Mutating a minibinder against a chalcone isomerase family protein

Our target is a chalcone isomerase family protein from Pseudoalteromonas xiamenensis. Its site has two parts: a patch of strands and loops rich in aromatic and other nonpolar side chains, and a largely charged helical surface.

Here is the target: MHRFISLFIFFSICVVHSAKAHSTGYESFKPVAGETTYRYLFWDVYSAQLFTPTGQYNPEDPLALLLTYKMTLKGKDIAERSIKEMRLQGLKDKSKQVAWGNTLKTIFPDVGDGDVLLGQKNADGSTSFYYNNNQIGFIDDADFTSWFFNIWLGQKTSEPALRAELLGLEGNKK

And here is our starting binder, 72 residues long: NSVPQPGDTPRQRAIRARMRAVQLEGEPLFRRRWQLTGDQRSEAERAEIARIDRQMLALTVELIRLNRELAA

Structure prediction before any mutation:
């Protein structure tokens, strides 16, 4: 039985569920900012939220980027777009583009409304991928990890407004 | 604003349903446009972008009109 906010019967059940959820490690992380929506005009693509161990973004720290999709996208297209975004930020190495693109096509599923794709930067610089709480991939390559999360968090992101919202920087612009 | 709300009148439900239909029409246009961003160098790709942008503009204008009707 799940609880209202003032009822905590849920706590004892959550211990077992929390052990499963903590397999990703991000359940102990703090949100950097609120959940934000990537939207093009009247089309919502996904909502996103960034989590870190401290609640502050530091490029050298672990992080989790949680995307909840609001639109149907093919995993192959998500993979190809990820490589295009890295190219736009200056990735010149064509062998990395091909190798990483092929790897992401094997990892990323088709997604639709309500599906969750979680990317986690681990302390050792590797990346873990989860689809609806199930691990679907792992890339032990710190260079990939940097380029991948810079899609959203890099200074050269194609979506600077989304970056600002993920990092909680909107107050500085107001 | 296309999502039904508790307490909507029949008029508001009809407006939201039309907004949802327009949004659904635009989703494949957005998906294709999203794939074309960044590396569009060919004349054929630029022409496709221009066509999609015109179609999405028309849908956006209709969504703006419907959103104003919903607020009235």
């Amino acid at each position: 039985m799940h609880r209202f906010i003032s009822l905590f019967i849920f706590f004892s059940i959550c211990v077992v569920h929390s052990a499963k959820a903590h397999s990703t490690g991000y359940e102990s992380f703090k949100p950097v900012a609120g959940e934000t929506t990537y939207r093009y005009l009247f089309w919502d693509v996904y909502s996103a939220q960034l989590f870190t161990p401290t609640g502050q973004y530091n490029p050298e720290d672990p992080l989790a980027l949680l995307l909840t999709y609001k639109m149907t996208l093919k995993g192959k297209d998500i993979a190809e777009r990820s490589i295009k975004e890295m190219r736009l930020q200056g990735l010149k190495d064509k062998s990395k583009q091909v190798a990483w693109g092929n790897t992401l096509k094997t990892i990323f599923p088709d997604v639709g409304d309500g599906d969750v794709l979680l990317g986690q930067k681990n302390a050792d610089g590797s990346t873990s991928f989860y689809y609806n709480n199930n691990q679907i991939g792992f890339i032990d390559d710190a260079d990939f990890t940097s380029w991948f999360f810079n899609i959203w968090l890099g200074q050269k992101t194609s979506e600077p407004a989304l970056r600002a919202e993920l990092l909680g920087l909107e107050g500085n612009k107001k | 604003n296309s999502v039904p709300q508790p307490g909507d009148t029949p008029r508001q439900r009809a407006i939201r349903a039309r907004m949802r239909a327009v949004q659904l029409e635009g989703e494949p246009l957005f998906r294709r446009r999203w794939q074309l961003t960044g590396d569009q160098r060919s004349e054929a790709e630029r022409a496709e972008i221009a066509r999609i942008d015109r179609q999405m503009l028309a849908l956006t204008v209709e969504l703006i009109r419907l959103n104003r009707e919903l607020a009235a």

The binder's first helix spans both parts. Its Phe30 rests against the target's Tyr40, Val45 and Met71, while its Trp34 reaches the helical surface. From the second helix, Met56, Leu59, Thr60, Leu63 and Ile64 gather around the target's Tyr40, Phe42 and Trp43. In the connecting loop, the binder's Asp39 forms a salt bridge with the target's Arg87.

Every structure and effect on binding here comes from computation, not experiment. Each candidate adds one mutation to the parent sequence, meaning the best design so far, and is compared with it.

1. We begin in the binder's first helix. After W34Y, the predicted affinity for the target is higher. Like tryptophan, tyrosine lies against the target's Leu73, Asp77, Ile78 and Arg81, with a backbone hydrogen bond to Arg81. The binder's Arg33 also gains contact with the target's Tyr40. Perhaps a smaller ring with a polar tip better suits this partly charged spot. W34Y joins the parent sequence.

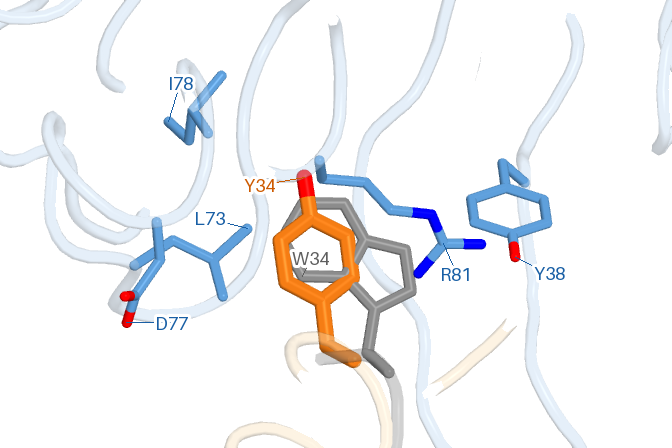
W34Y, with the old side chain in gray, the new one in orange, and target residues Tyr38, Leu73, Asp77, Ile78 and Arg81 in blue. Dashes in these pictures mark polar contacts in a single prediction; the text follows the consensus of the predictions, so the two can differ.

2. One turn earlier, F30W greatly weakens predicted binding. Phenylalanine sits among the target's Tyr40, Val45 and Met71, and with tryptophan the binder cannot be placed reliably. The double ring may be too bulky, though we have no dependable contacts to check.

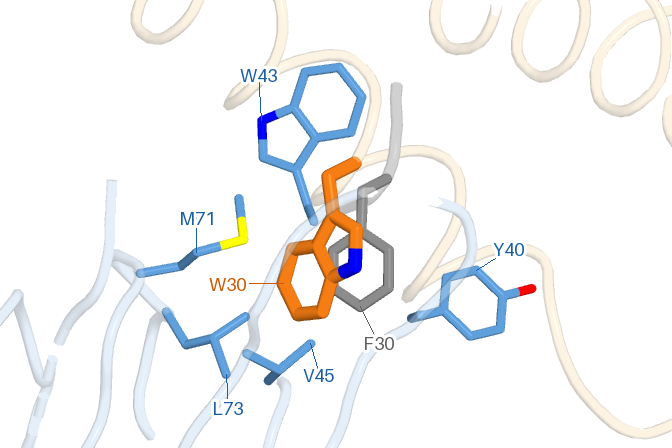
F30W beside the target's Tyr40, Trp43, Val45, Met71 and Leu73.

3. The short version for T60V, in the second helix: likely worse binding. Threonine touches the target's Phe42, and valine adds Leu41 and Trp43. Across the interface, however, the binder's Arg31 and Gln35 lose hydrogen bonds, and its Arg33 leaves the target's Tyr40. Trading a hydroxyl for a methyl may shift how the whole binder sits.

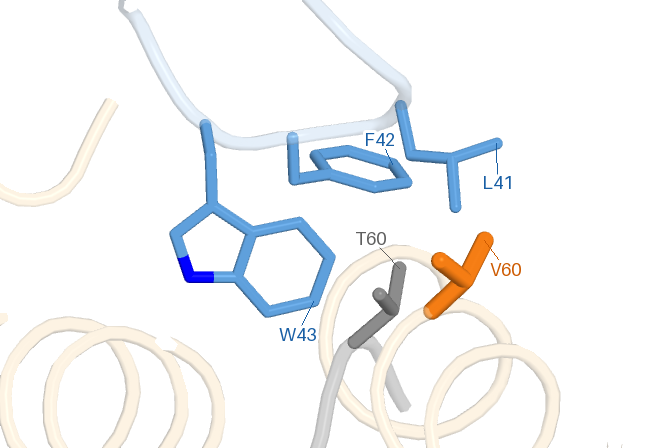
T60V with the target's Leu41, Phe42 and Trp43.

4. After A44E, also in the second helix, the computed affinity is about the same. Neither alanine nor glutamate keeps any contact with the target, so the added charge presumably faces water. We keep alanine.

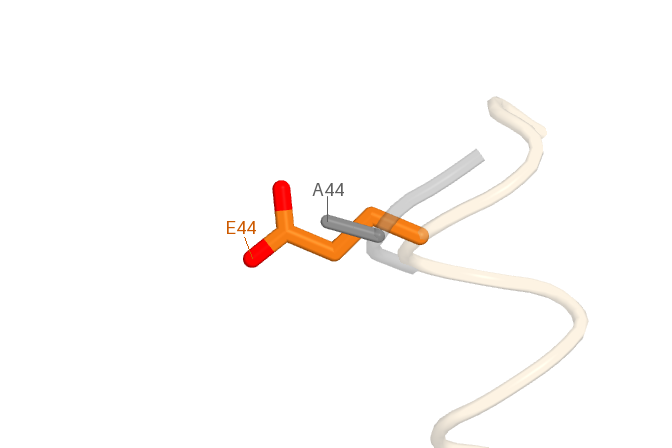
A44E, with no target residue near enough to draw.

5. Back in the first helix, R31M sharply weakens modelled binding. Arginine hydrogen-bonds to the backbone of the target's Thr72 and leans on its Leu73. With methionine, no trustworthy arrangement of the complex emerges. Methionine offers a long nonpolar chain but cannot donate that bond, which plausibly explains the loss.

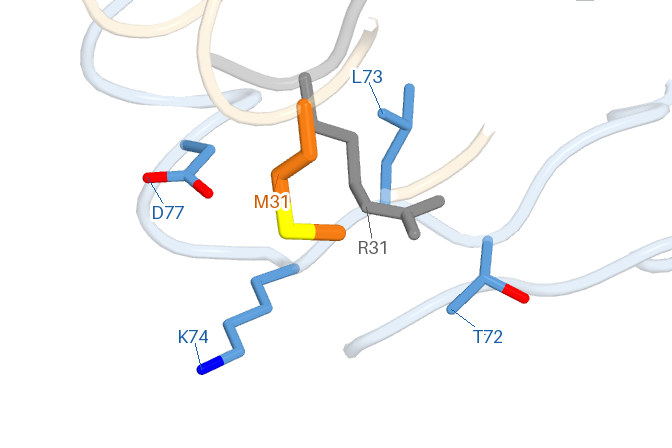
R31M near the target's Thr72, Leu73, Lys74 and Asp77.

6. The short version for N67D, late in the second helix: likely better binding. Neither residue holds a contact with the target, so the contacts do not explain the gain. An effect of the negative charge on the binder itself is one guess. The parent sequence now carries W34Y and N67D.

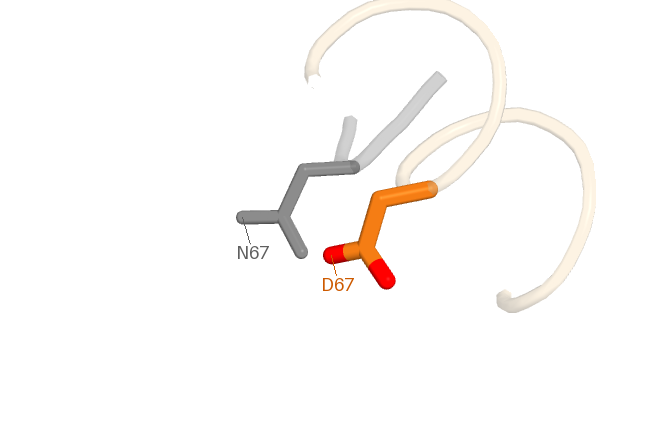
N67D, with no target residue in drawing range.

7. We return to F30W, on the updated parent sequence. After this mutation, the expected affinity is far lower. Tryptophan retains phenylalanine's partners on the target, Tyr40, Val45 and Met71, and even adds Leu73. So touching more of the target need not mean fitting it better, and crowding remains a reasonable suspicion.

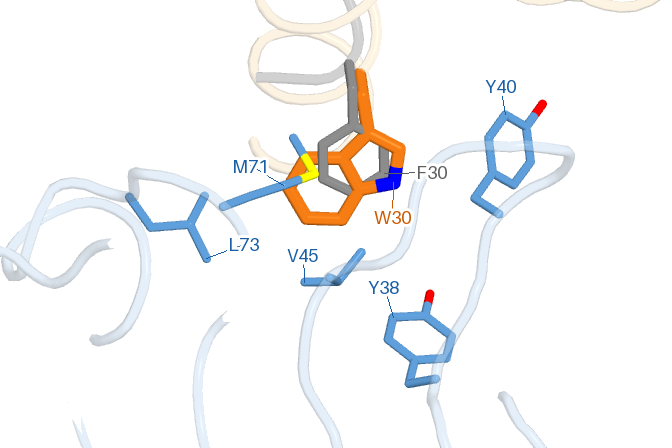
F30W among the target's Tyr38, Tyr40, Val45, Met71 and Leu73.

8. In the binder's connecting loop, Q40E leaves predicted binding essentially unchanged. Glutamine only grazes the target's Arg87. You might expect glutamate to form a salt bridge there, but it makes no lasting contact, and glutamine stays.

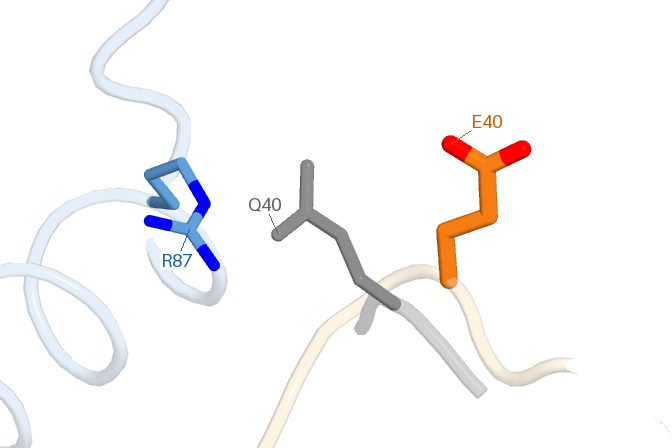
Q40E and the target's Arg87.

9. The short version for M56Y, in the second helix: likely much worse binding. Methionine nestles against the target's Tyr40 and Trp43, whereas the tyrosine candidate has no reliable placement. A flexible chain can probably mould itself to those rings in a way a rigid ring cannot.

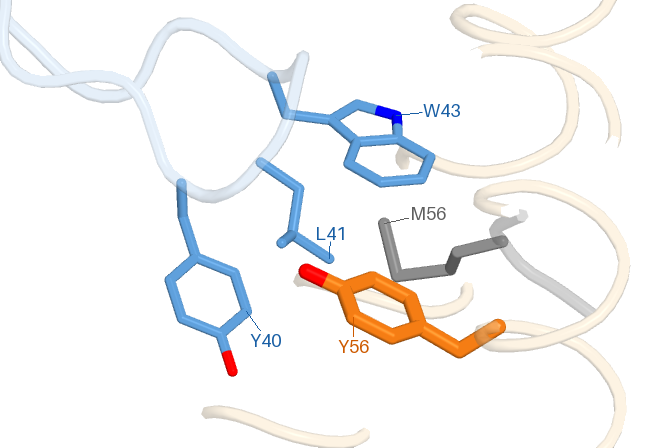
M56Y beside the target's Tyr40, Leu41 and Trp43.

10. After T60M, one turn along, the modelled affinity is far lower. Methionine keeps the contact with the target's Phe42 and adds Leu41. But hydrogen bonds to the target's Tyr40, which the parent sequence now makes through Arg33 and Asp53, disappear, as does Arg33's packing there. The longer chain may push the binder out of position.

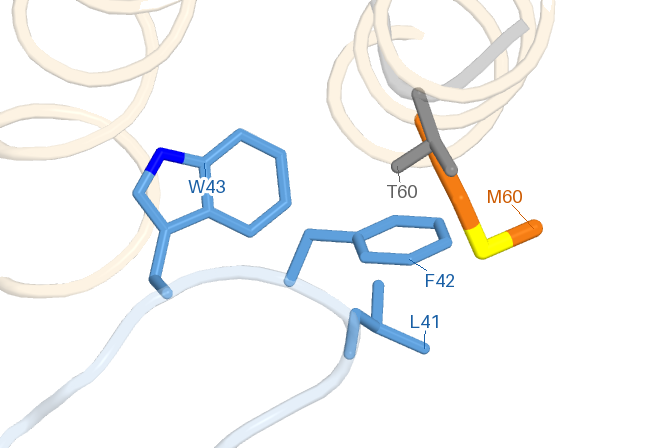
T60M with the target's Leu41, Phe42 and Trp43.

11. In the first helix, F30R severely weakens predicted binding. On the target, arginine keeps Met71, reaches Trp43 and hydrogen-bonds to the backbone of Asp44, but gives up Tyr40 and Val45. The binder's Gln23, Arg31 and Tyr34 all lose hydrogen bonds. This nonpolar patch seems to suit phenylalanine in both size and chemistry.

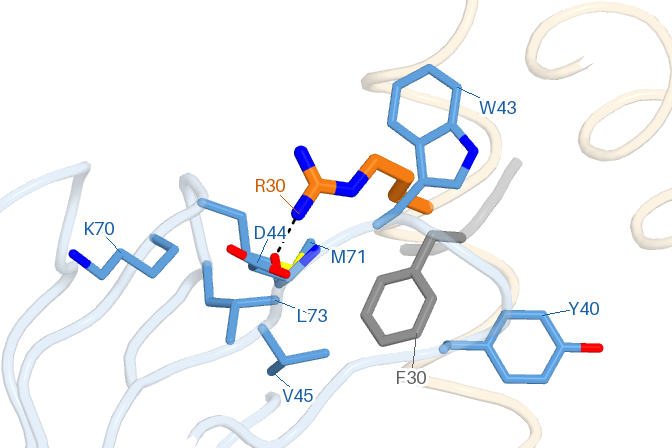
F30R amid the target's Tyr40, Trp43, Asp44, Val45 and Met71.

12. The short version for L36V, at the end of the first helix: likely much worse binding. Leucine just brushes the target's Lys84. Valine makes a backbone hydrogen bond to it, and the binder's Thr37 gains contacts nearby. Yet the binder's Arg31 loses its bond to the target's Thr72, and Arg33 lets go of the target's Tyr40. Valine, branched close to the backbone, may distort the helix end.

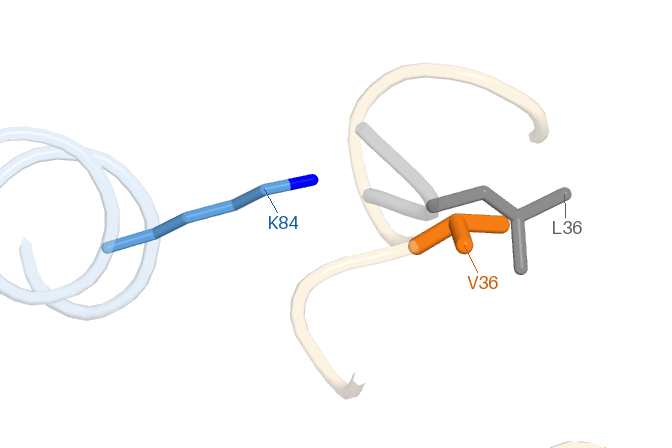
L36V and the target's Lys84.

13. After T37A, next door in the loop, the computed affinity is lower. Threonine's light touch on the target's Arg81 and Lys84 gives way to a backbone hydrogen bond with Lys84, while the binder's Arg31, Tyr34 and Asp53 lose hydrogen bonds. Threonine may help set the shape of this turn.

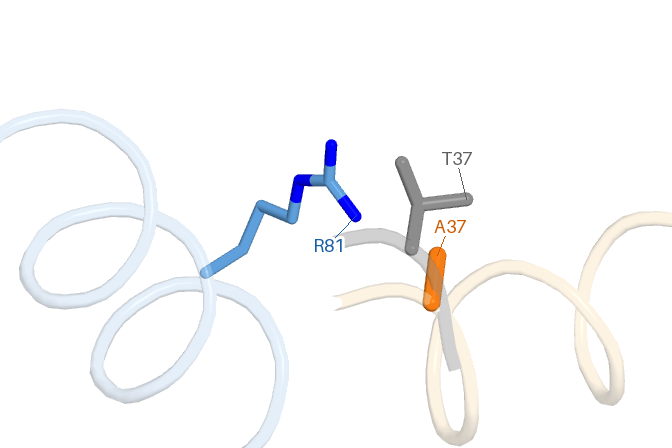
T37A beside the target's Arg81.

14. In the first helix, E27N is predicted to weaken binding greatly. Glutamate only skims the target's Trp43 and Met71, yet with asparagine the binder's position becomes uncertain. Such faint contacts do not explain the drop, although asparagine's reluctance to form helices could contribute.

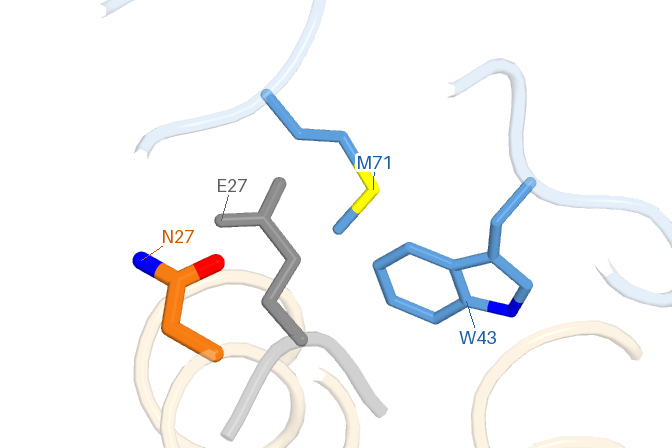
E27N near the target's Trp43 and Met71.

15. The short version for L36E: likely worse binding. Like valine, glutamate replaces a glancing contact with a backbone hydrogen bond to the target's Lys84. The binder's Gln23 and Thr37 gain contacts, but its Arg33 again leaves the target's Tyr40, and its Tyr34 loses a backbone hydrogen bond. Both replacements suggest that leucine helps keep the first helix seated.

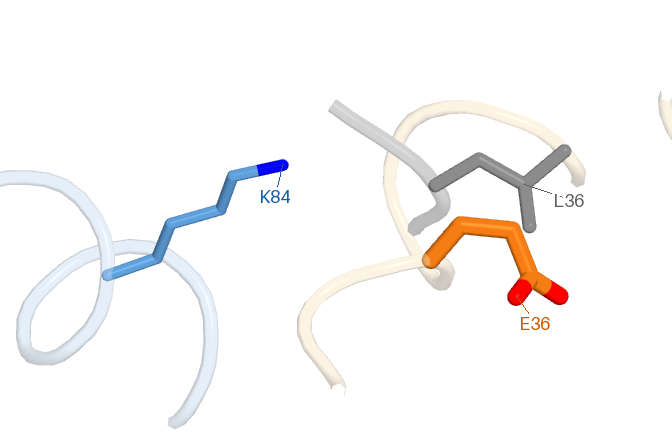
L36E and the target's Lys84.

16. After T60S, in the second helix, the predicted affinity is higher. Serine touches the target's Phe42 just as threonine does, so the contacts alone give no reason. Set beside valine and methionine, though, it suggests a preference for something small and polar. T60S enters the parent sequence.

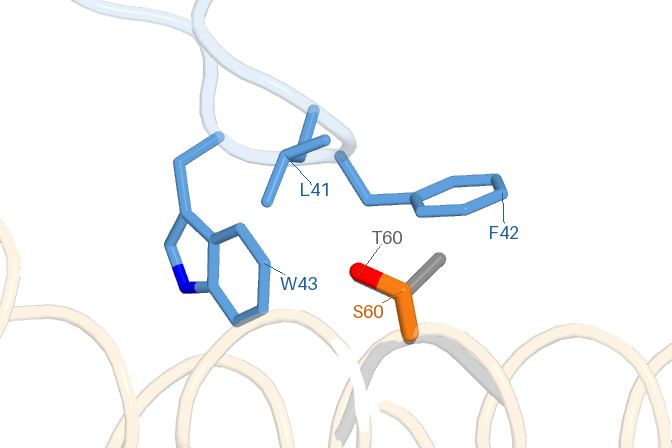
T60S with the target's Leu41, Phe42 and Trp43.

17. In the first helix, R33Q weakens modelled binding. Arginine both lies against the target's Tyr40 and hydrogen-bonds to it. Glutamine keeps the packing but loses the bond, perhaps because it is too short. We keep arginine.

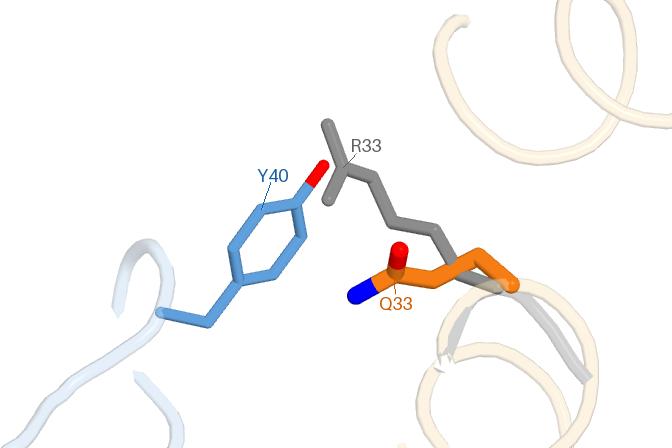
R33Q beside the target's Tyr40.

Our best design therefore carries W34Y, T60S and N67D. It is predicted to bind far better than the start, with a confidently modelled interface.

Here is its sequence: NSVPQPGDTPRQRAIRARMRAVQLEGEPLFRRRYQLTGDQRSEAERAEIARIDRQMLALSVELIRLDRELAA

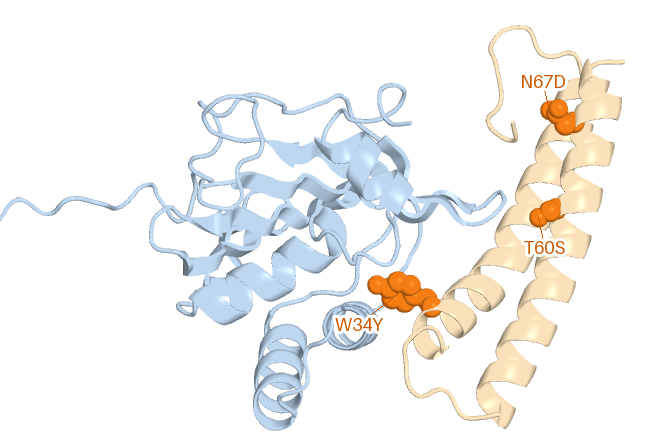
The final complex, target in pale blue and binder in pale orange, with the side chains changed by W34Y, T60S and N67D as orange spheres.

So what does this target want? At its aromatic patch, the predictions favor a binder with phenylalanine at 30, flexible methionine at 56 and small, polar serine at 60. The binder's Leu59, Leu63 and Ile64 complete that packing, though they go untested, as does its Asp39 salt bridge. Against the target's helical surface, tyrosine is favored over tryptophan at 34. The predictions also favor long hydrogen-bond donors, Arg31 and Arg33, reaching the target's Thr72 backbone and Tyr40 respectively, and aspartate at 67, away from the interface.

They disfavor tryptophan or arginine at binder position 30, tyrosine at 56, greasier side chains at 60, and the replacements tried for Glu27, Leu36 and Thr37, however light those residues' contacts look. Above all, they discourage gaining a local contact at the cost of hydrogen bonds elsewhere in the interface.